# Substitutions in an antibody Fv directed at Q10081

The target is the protein with UniProt accession Q10081: MSNLEFVYKYFNSLDVKELYDIYLLRTNVFVVEQKCAYPEVDEIDLKCGHLMLRNANGKLVAYARLIPEQQQTVRIGRVVVDPDERKNGYGRKLMLQALETSKQEFSSSKTFVLSSQEYAQPLYRSVGFKKCSDAYLEDGIPHVEMRLEL

The starting Fv, with heavy (HC) and light (LC) chains each numbered sequentially: VH: QVQLVQSGAEVKKPGSSVKVSCKASGYTFTDYYMHWVRQAPGQGLEWIGAIDPSDSYTDYNQKFKGRATITADKSTSTAYMELSSLRSEDTAVYYCAREWEDTYMYPFDYWGQGTLVTVSS VL: QIQLTQSPSSLSASVGDRVTITCSASQSISYMYWYQQKPGKAPKAWIYGASSLESGVPSRFSGSGSGTDYTLTISSLQPEDFATYYCQQYSSYPLTFGGGTKVEIK

This is the structural model for those sequences.
Amino acid sequence: MSNLEFVYKYFNSLDVKELYDIYLLRTNVFVVEQKCAYPEVDEIDLKCGHLMLRNANGKLVAYARLIPEQQQTVRIGRVVVDPDERKNGYGRKLMLQALETSKQEFSSSKTFVLSSQEYAQPLYRSVGFKKCSDAYLEDGIPHVEMRLEL
Amino acid sequence: QVQLVQSGAEVKKPGSSVKVSCKASGYTFTDYYMHWVRQAPGQGLEWIGAIDPSDSYTDYNQKFKGRATITADKSTSTAYMELSSLRSEDTAVYYCAREWEDTYMYPFDYWGQGTLVTVSS
Amino acid sequence: QIQLTQSPSSLSASVGDRVTITCSASQSISYMYWYQQKPGKAPKAWIYGASSLESGVPSRFSGSGSGTDYTLTISSLQPEDFATYYCQQYSSYPLTFGGGTKVEIK
């Protein structure tokens, strides 16, 4: 479907249905699908921007959070695509919009960072991120830091 | 329709090199990683490495460090894998396989037909 | 590197049998990928993510598991299912495959 809608809001501007949709998607993938017994909901959610991608039916199909950090840096986290909506290119569309929204909402930002497993590296490279660390463990699973400089 | 067409079978002597080609068609070559995977007779699958054709970024299995070279030619939509200092245990079918970089969880969706490389004296 | 151990290495089963193939990783991973390979042919993508079936894969196939232990199950084996099945991880380079499980008709 070409009728996609991006919605970006700070936490305090989310309505209760948006918050429900975000946590349903995040918990279904990160907790249920990945079987990761980690506190999925955290206090960072209260202090960041929430980027939502909805299809023509209003379904939340992809999500990321945009976390401003020190030194003109934005961290993109909780990148997720609904399992039934994979193979539609929504991962790349989400990442391109995340960069554009960050430039608009955090106008001083010059550096973008994220933590990636290797299977996600091709996606992040496709929008300009490069590996910038050796592997490290996050919740027992190997990750690499990736960075994009403006 | 997506196709990956590999070069023909080769017979090589120990100590020589082989370069296998994989010509892609039916899609935008630079939107997909190209992987190389081999399979010795009666054995399982072994990953050699991958290339991002858009900028020639490569990752290699350390097992093949110094012997494998993966390249891509954007103008012909062709990926290459060269393996040097061949040994008899390098006898295998060599496959190319693509990965769509836009889906961060998708498996290798299309594979070449395979290229048999036989290393014998 | 993450080693994948498939079990069994081969099995014989009758049409209609339930078949279970296991794949154990040497450390925790997020997802397991599965491929089907028939003799003389390239592998085909079969299961990806946690349990997603590739297009055209019959619903009698299922994938499950988490952490280090994963399974592929065929609920009612059919003649066209005789093949070798490989698991694969993509959490860390180098990408690694299991040793394969050959499923034969009895």

All structures and binding outcomes here are computed, and only experiments could confirm them.

## HC Y106V and LC G49D

The starting Fv is the first template, the design against which a variant is compared. Its HC Tyr106 lies against target Lys87 and hydrogen-bonds to it, while LC Gly49 has no stable contact. Per the model, binding moves downward after these substitutions.

HC Val106 only grazes the lysine. LC Asp49 forms a salt bridge with target Arg86 but sits near target Glu33, where repulsion may offset the gain. Neither substitution is kept.

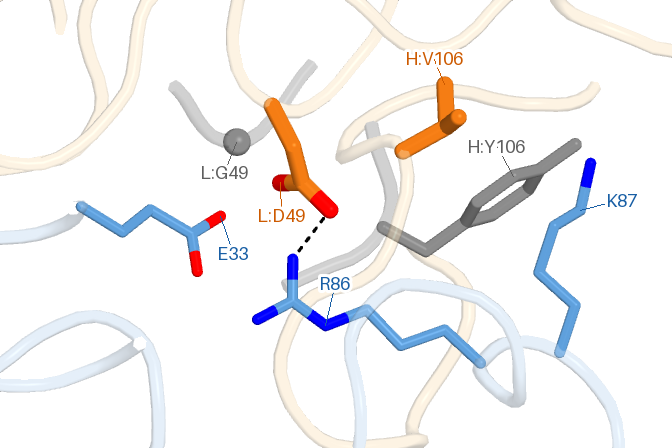
LC G49D and HC Y106V, old side chains gray and new ones orange, with target Glu33, Arg86 and Lys87 in blue. These views use one predicted model apiece and draw its polar contacts as dashes; the description keeps to bonds found in a majority of the models.

## HC E99Y and HC Y106V

Both positions lie in CDR-H3, where HC Glu99 rests on target Pro122 and HC Tyr106 engages target Lys87. What the pair produces is much weaker predicted binding, and the template stands.

No reliable pose emerges, so contacts cannot explain the loss.

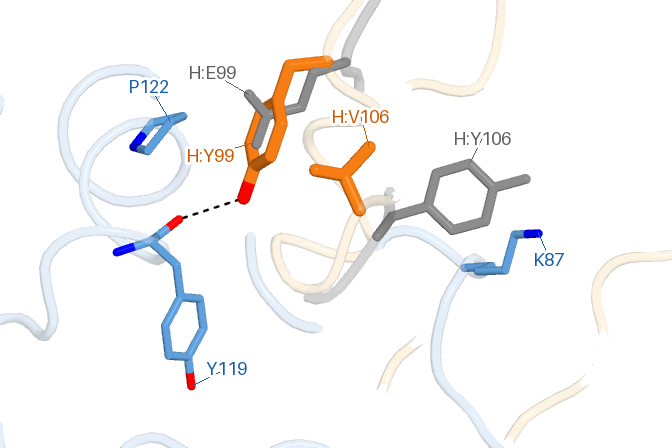
HC E99Y and Y106V with target Lys87, Tyr119 and Pro122.

## HC T103R and LC Y33V

HC Thr103 in CDR-H3 brushes target Lys87, and LC Tyr33 in CDR-L1 brushes target Tyr119. With these substitutions, the Fv is expected to bind far less avidly.

Its placement on the target is too uncertain to suggest a cause, and both are dropped.

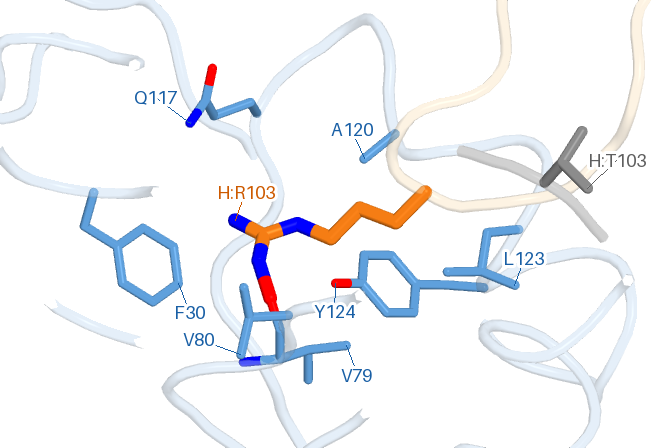
HC T103R, with the template overlaid on the new pose, among target residues including Val79, Ala120, Leu123 and Tyr124.

## HC D102E and HC Y106V

HC Asp102 in CDR-H3 touches target Gly89 and Arg92, hydrogen-bonding to the arginine's backbone, while HC Tyr106 meets target Lys87. For this Fv, replacing both is predicted to hinder binding severely.

Again there is no dependable structure to interpret, and the template is unchanged.

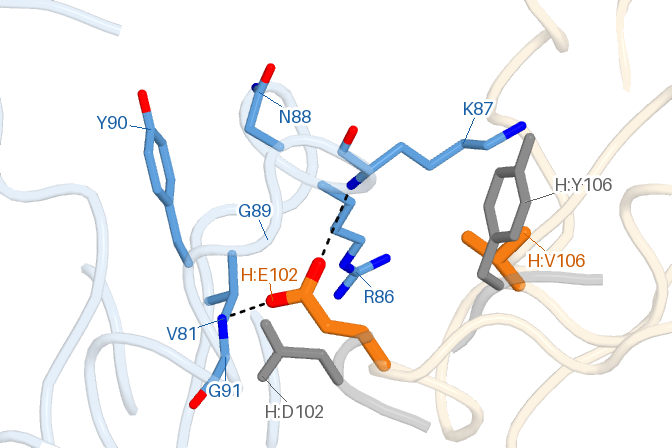
HC D102E and Y106V, with the template overlaid on the new pose, beside target Val81 and Arg86 through Gly91.

## HC T103Q and HC Y106V

Both outgoing residues contact target Lys87, the threonine only faintly. In the model, binding moves upward, and this variant becomes the template.

HC Gln103 lightly touches target Val79, Tyr119, Leu123 and Tyr124, while HC Val106 has no lasting contact. The longer glutamine may help by reaching this largely hydrophobic patch, although its effect is not isolated. The hydrogen bond from HC Tyr106 appears dispensable here.

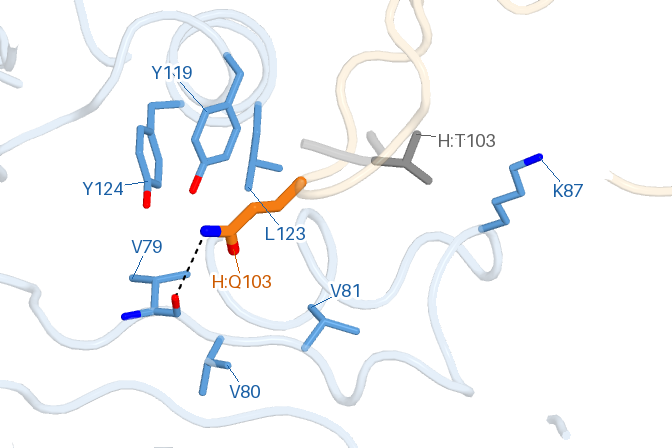
HC T103Q with target residues including Val79, Lys87, Tyr119, Leu123 and Tyr124.

## HC Q103T and HC P107Y

HC Gln103 skims the hydrophobic patch, and HC Pro107, also in CDR-H3, has no stable partner. The computed result of replacing them is weaker binding, so both stay.

HC Thr103 meets target Val79 and Leu123, and HC Tyr107 hydrogen-bonds to target Lys87. However, HC Glu101 loses its backbone hydrogen bond with target Leu123, and HC Asp59 its salt bridge with target Lys131. Removing a rigid proline may rearrange the loop at a cost the new contacts cannot repay.

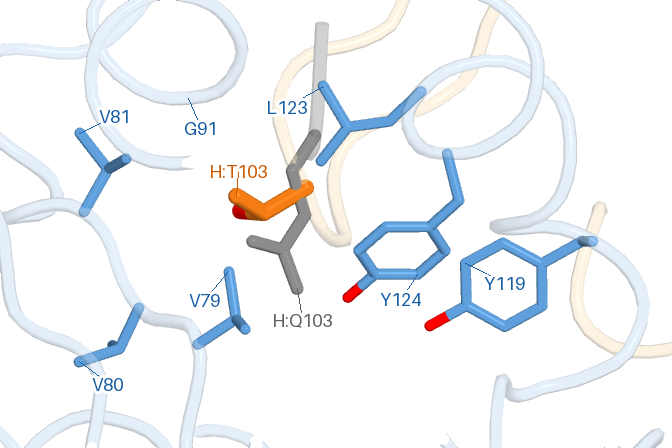
HC Q103T with target residues including Val79, Val81, Tyr119 and Leu123.

## HC Q103T and HC Y104W

Next to HC Gln103 at the patch, HC Tyr104 lies against target Val81, Arg86 and Tyr119. With threonine and tryptophan, the Fv is predicted to bind slightly less avidly, and the template is retained.

HC Trp104 covers target Val79, Tyr119, Ala120, Leu123 and Tyr124, while HC Thr103 rests on target Lys87. The larger ring seems mainly to trade one set of contacts for another.

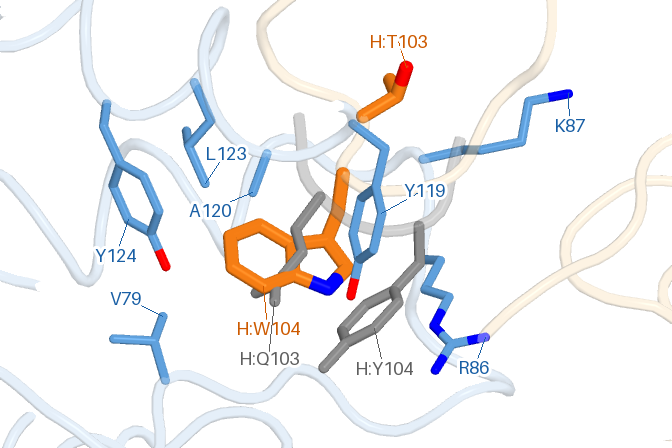
HC Y104W and Q103T with target residues including Val79, Arg86, Lys87, Tyr119 and Leu123.

## HC A50E and HC Q103T

HC Ala50 in CDR-H2 makes no persistent contact, and HC Gln103 grazes the patch. This pair hinders modelled binding and is discarded.

HC Thr103 contacts target Tyr119 and Leu123, while HC Glu50 scarcely reaches target Arg125. That arginine gains a salt bridge to HC Glu99 but loses HC Asp52, Asp55 and Tyr57 as partners, possibly an unfavorable exchange.

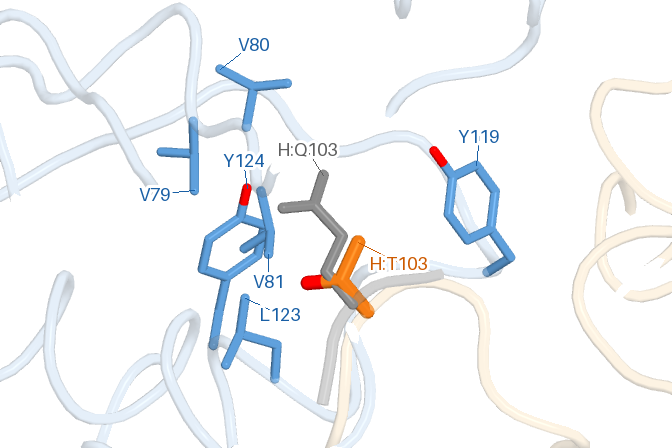
HC Q103T with target Val79, Val80, Val81, Tyr119, Leu123 and Tyr124.

## HC A50E and HC Q103E

The unengaged HC Ala50 and the loosely placed HC Gln103 now both become glutamate. Per the model, binding edges slightly upward, making this the template.

HC Glu50 forms a salt bridge with target Arg125, and HC Glu103 settles against target Tyr119, Ala120 and Leu123. Only HC position 103 distinguishes this variant from the preceding one, so glutamate is favored over threonine in this setting. Its longer side chain may fit the patch while allowing the nearby salt bridge to form.

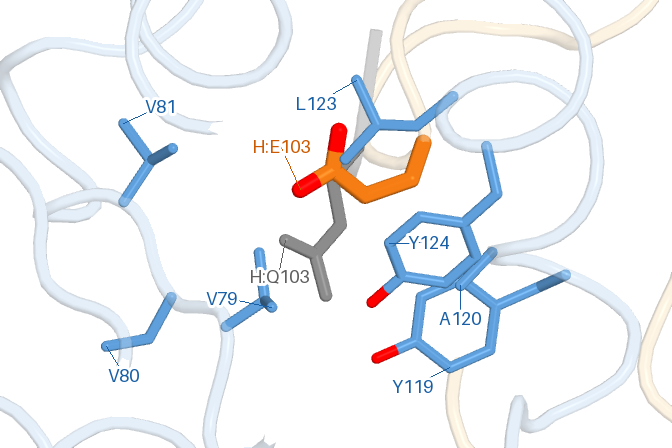
HC Q103E with target residues including Tyr119, Ala120 and Leu123.

## HC S54Y and HC E103T

HC Ser54 in CDR-H2 hydrogen-bonds to target Lys130, and HC Glu103 occupies the patch. What these substitutions produce is far weaker predicted binding, so neither is adopted.

HC Tyr54 loses the hydrogen bond and hardly touches the lysine. HC Thr103 hydrogen-bonds to the backbone of target Tyr119 and contacts target Pro122, but HC Tyr104 leaves target Val81. Disturbance of two loops at once may account for the decline.

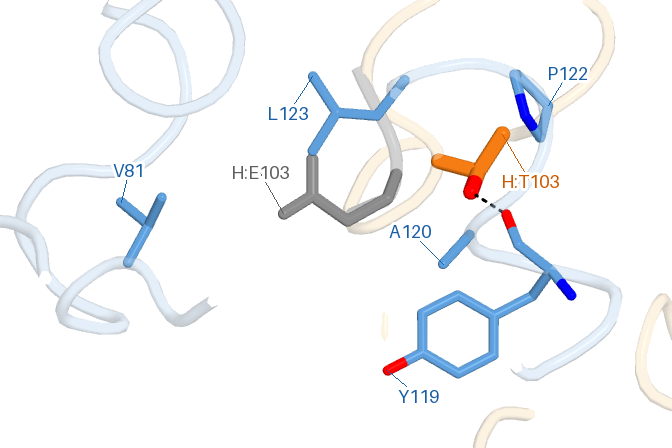
HC E103T with target Val81, Tyr119, Ala120, Pro122 and Leu123.

## HC E50A, HC D102E and HC E103P

HC Glu50 pairs with target Arg125, HC Asp102 now lacks a stable contact, and HC Glu103 lies on the patch. With all three replaced, the Fv is expected to bind much less avidly, and the template stands.

HC Ala50 forfeits the salt bridge, and HC Glu102 merely brushes target Lys87 and Gly89. HC Pro103 still touches target Tyr119 and Leu123, but its constrained backbone may compound the loss of the charge pair.

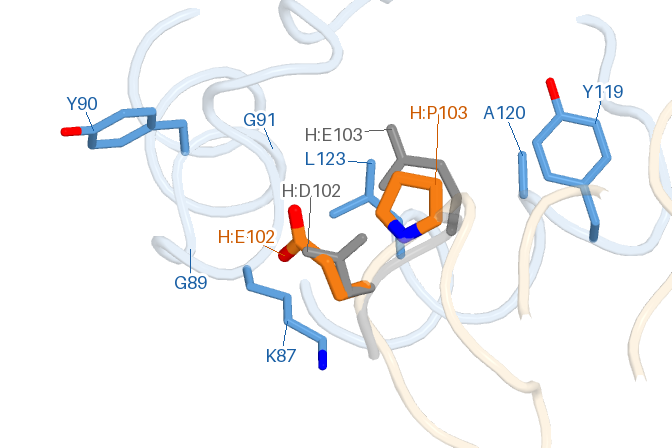
HC E103P and D102E with target residues including Lys87, Gly89, Tyr119 and Leu123.

## HC D102E, HC E103L and HC Y104W

HC Asp102 is unengaged, HC Glu103 sits on the patch, and HC Tyr104 contacts target Val81 and Arg86, hydrogen-bonding to the valine's backbone. Together, the substitutions hinder predicted binding and are dropped.

HC Leu103 keeps the glutamate's partners, and HC Glu102 hydrogen-bonds to the backbone of target Gly89. HC Trp104 touches target Val80, Val81 and Arg86 without the tyrosine's hydrogen bond, and HC Asp55 loses its salt bridge to target Lys130. Added hydrophobic bulk apparently fails to compensate.

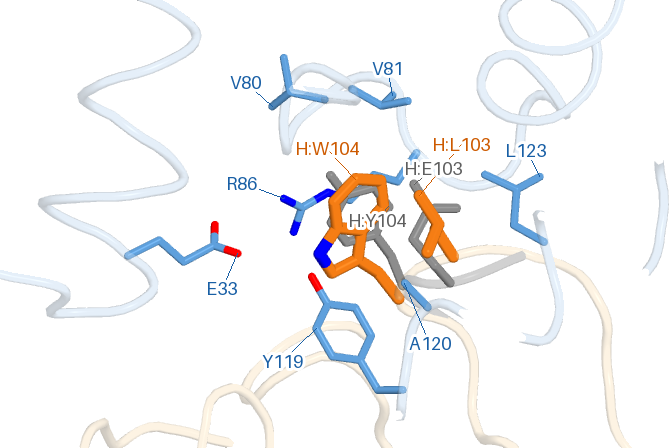
HC Y104W and E103L with target residues including Val80, Val81, Arg86, Tyr119 and Leu123.

## HC M105D, LC S30T and LC S52E

HC Met105 in CDR-H3 rests on target Lys87. LC Ser30 in CDR-L1 hydrogen-bonds to target Gln117 and touches target Tyr119, while LC Ser52 in CDR-L2 has no regular partner. Computed binding moves upward, and all three substitutions enter the template.

HC Asp105 adds a salt bridge to target Lys87, which also gains a hydrogen bond from LC Tyr48. LC Thr30 preserves the serine's contacts and adds target Gln34, while LC Glu52 stays unengaged. Charge pairing and threonine's extra methyl group are plausible contributors, though their shares cannot be separated.

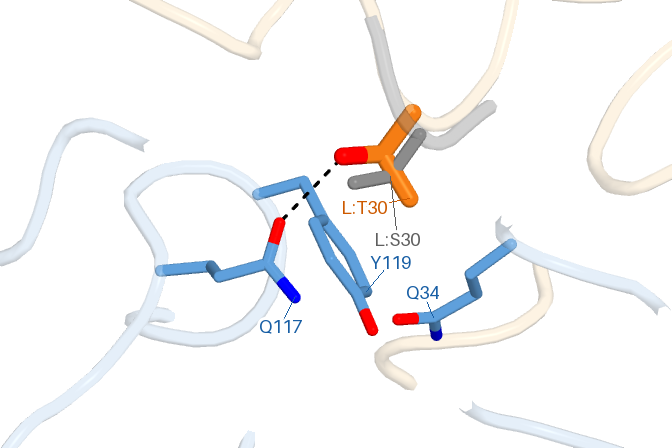
LC S30T with target Gln34, Gln117 and Tyr119.

## HC D102E and HC E103F

HC Asp102 now grazes target Lys87, and HC Glu103 contacts target Tyr119, Ala120 and Leu123. What this pair produces is essentially unaltered predicted binding, so the template remains.

HC Glu102 lies against the lysine, and HC Phe103 spreads over target Val79, Gly91, Ala120, Leu123 and Tyr124. Lost hydrogen bonds may cancel this broader packing: HC Glu101 gives up its bond to target Leu123, and LC Tyr90 and Tyr93 theirs to target Arg125.

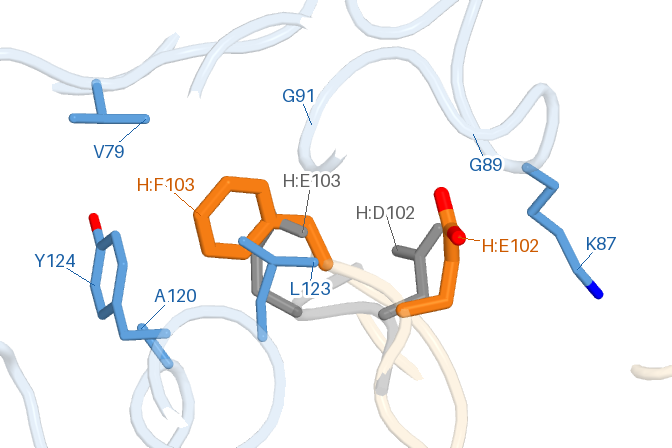
HC E103F and D102E with target residues including Val79, Lys87, Ala120, Leu123 and Tyr124.

## The resulting Fv and the target's preferences

The best design carries HC A50E, T103E, M105D and Y106V with LC S30T and S52E, and is predicted to bind far better than the starting Fv, in a confidently modelled pose.

Its sequence: VH: QVQLVQSGAEVKKPGSSVKVSCKASGYTFTDYYMHWVRQAPGQGLEWIGEIDPSDSYTDYNQKFKGRATITADKSTSTAYMELSSLRSEDTAVYYCAREWEDEYDVPFDYWGQGTLVTVSS VL: QIQLTQSPSSLSASVGDRVTITCSASQSITYMYWYQQKPGKAPKAWIYGASELESGVPSRFSGSGSGTDYTLTISSLQPEDFATYYCQQYSSYPLTFGGGTKVEIK

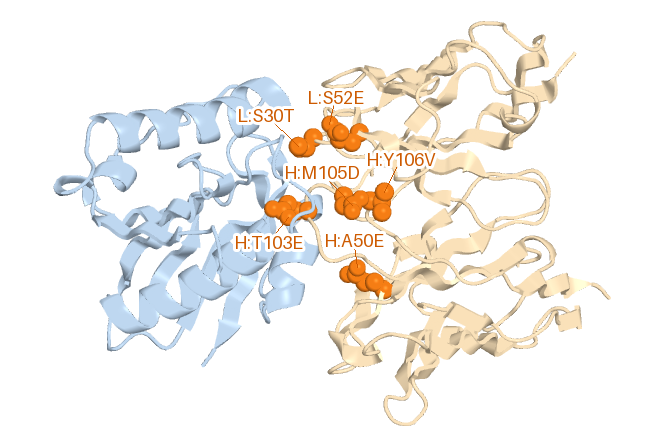
The whole complex, with the target pale blue, the Fv pale orange and side chains that differ from the start as orange spheres.

The predictions favor acidic side chains facing the target's basic residues. HC Glu50 and Glu99 pair with target Arg125, HC Asp52 and Asp55 with target Lys130, HC Asp59 with target Lys131, and HC Asp105 and LC Glu54 with target Lys87.

Tyrosines supply much of the packing: HC Tyr104 on target Val81 and Arg86, LC Tyr31 on target Glu33, Gln34 and Tyr119, and LC Tyr90 and Tyr93 around target Glu118. A small hydroxyl-bearing residue at LC position 30 suits target Gln117, and backbone hydrogen bonds join HC Glu101 to target Leu123 and LC Tyr90 to target Tyr119. At HC position 103, glutamate suits the patch around target Leu123, though phenylalanine accompanied by HC Glu102 does about as well.

The predictions discourage returning HC position 103 to threonine. Variants with arginine or proline there, tryptophan at HC 104, tyrosine at HC 54, 99 or 107, or aspartate at LC 49 also fare worse, although each carries other substitutions. Overall, the models favor matched charges and preserved hydrogen bonds over added bulk.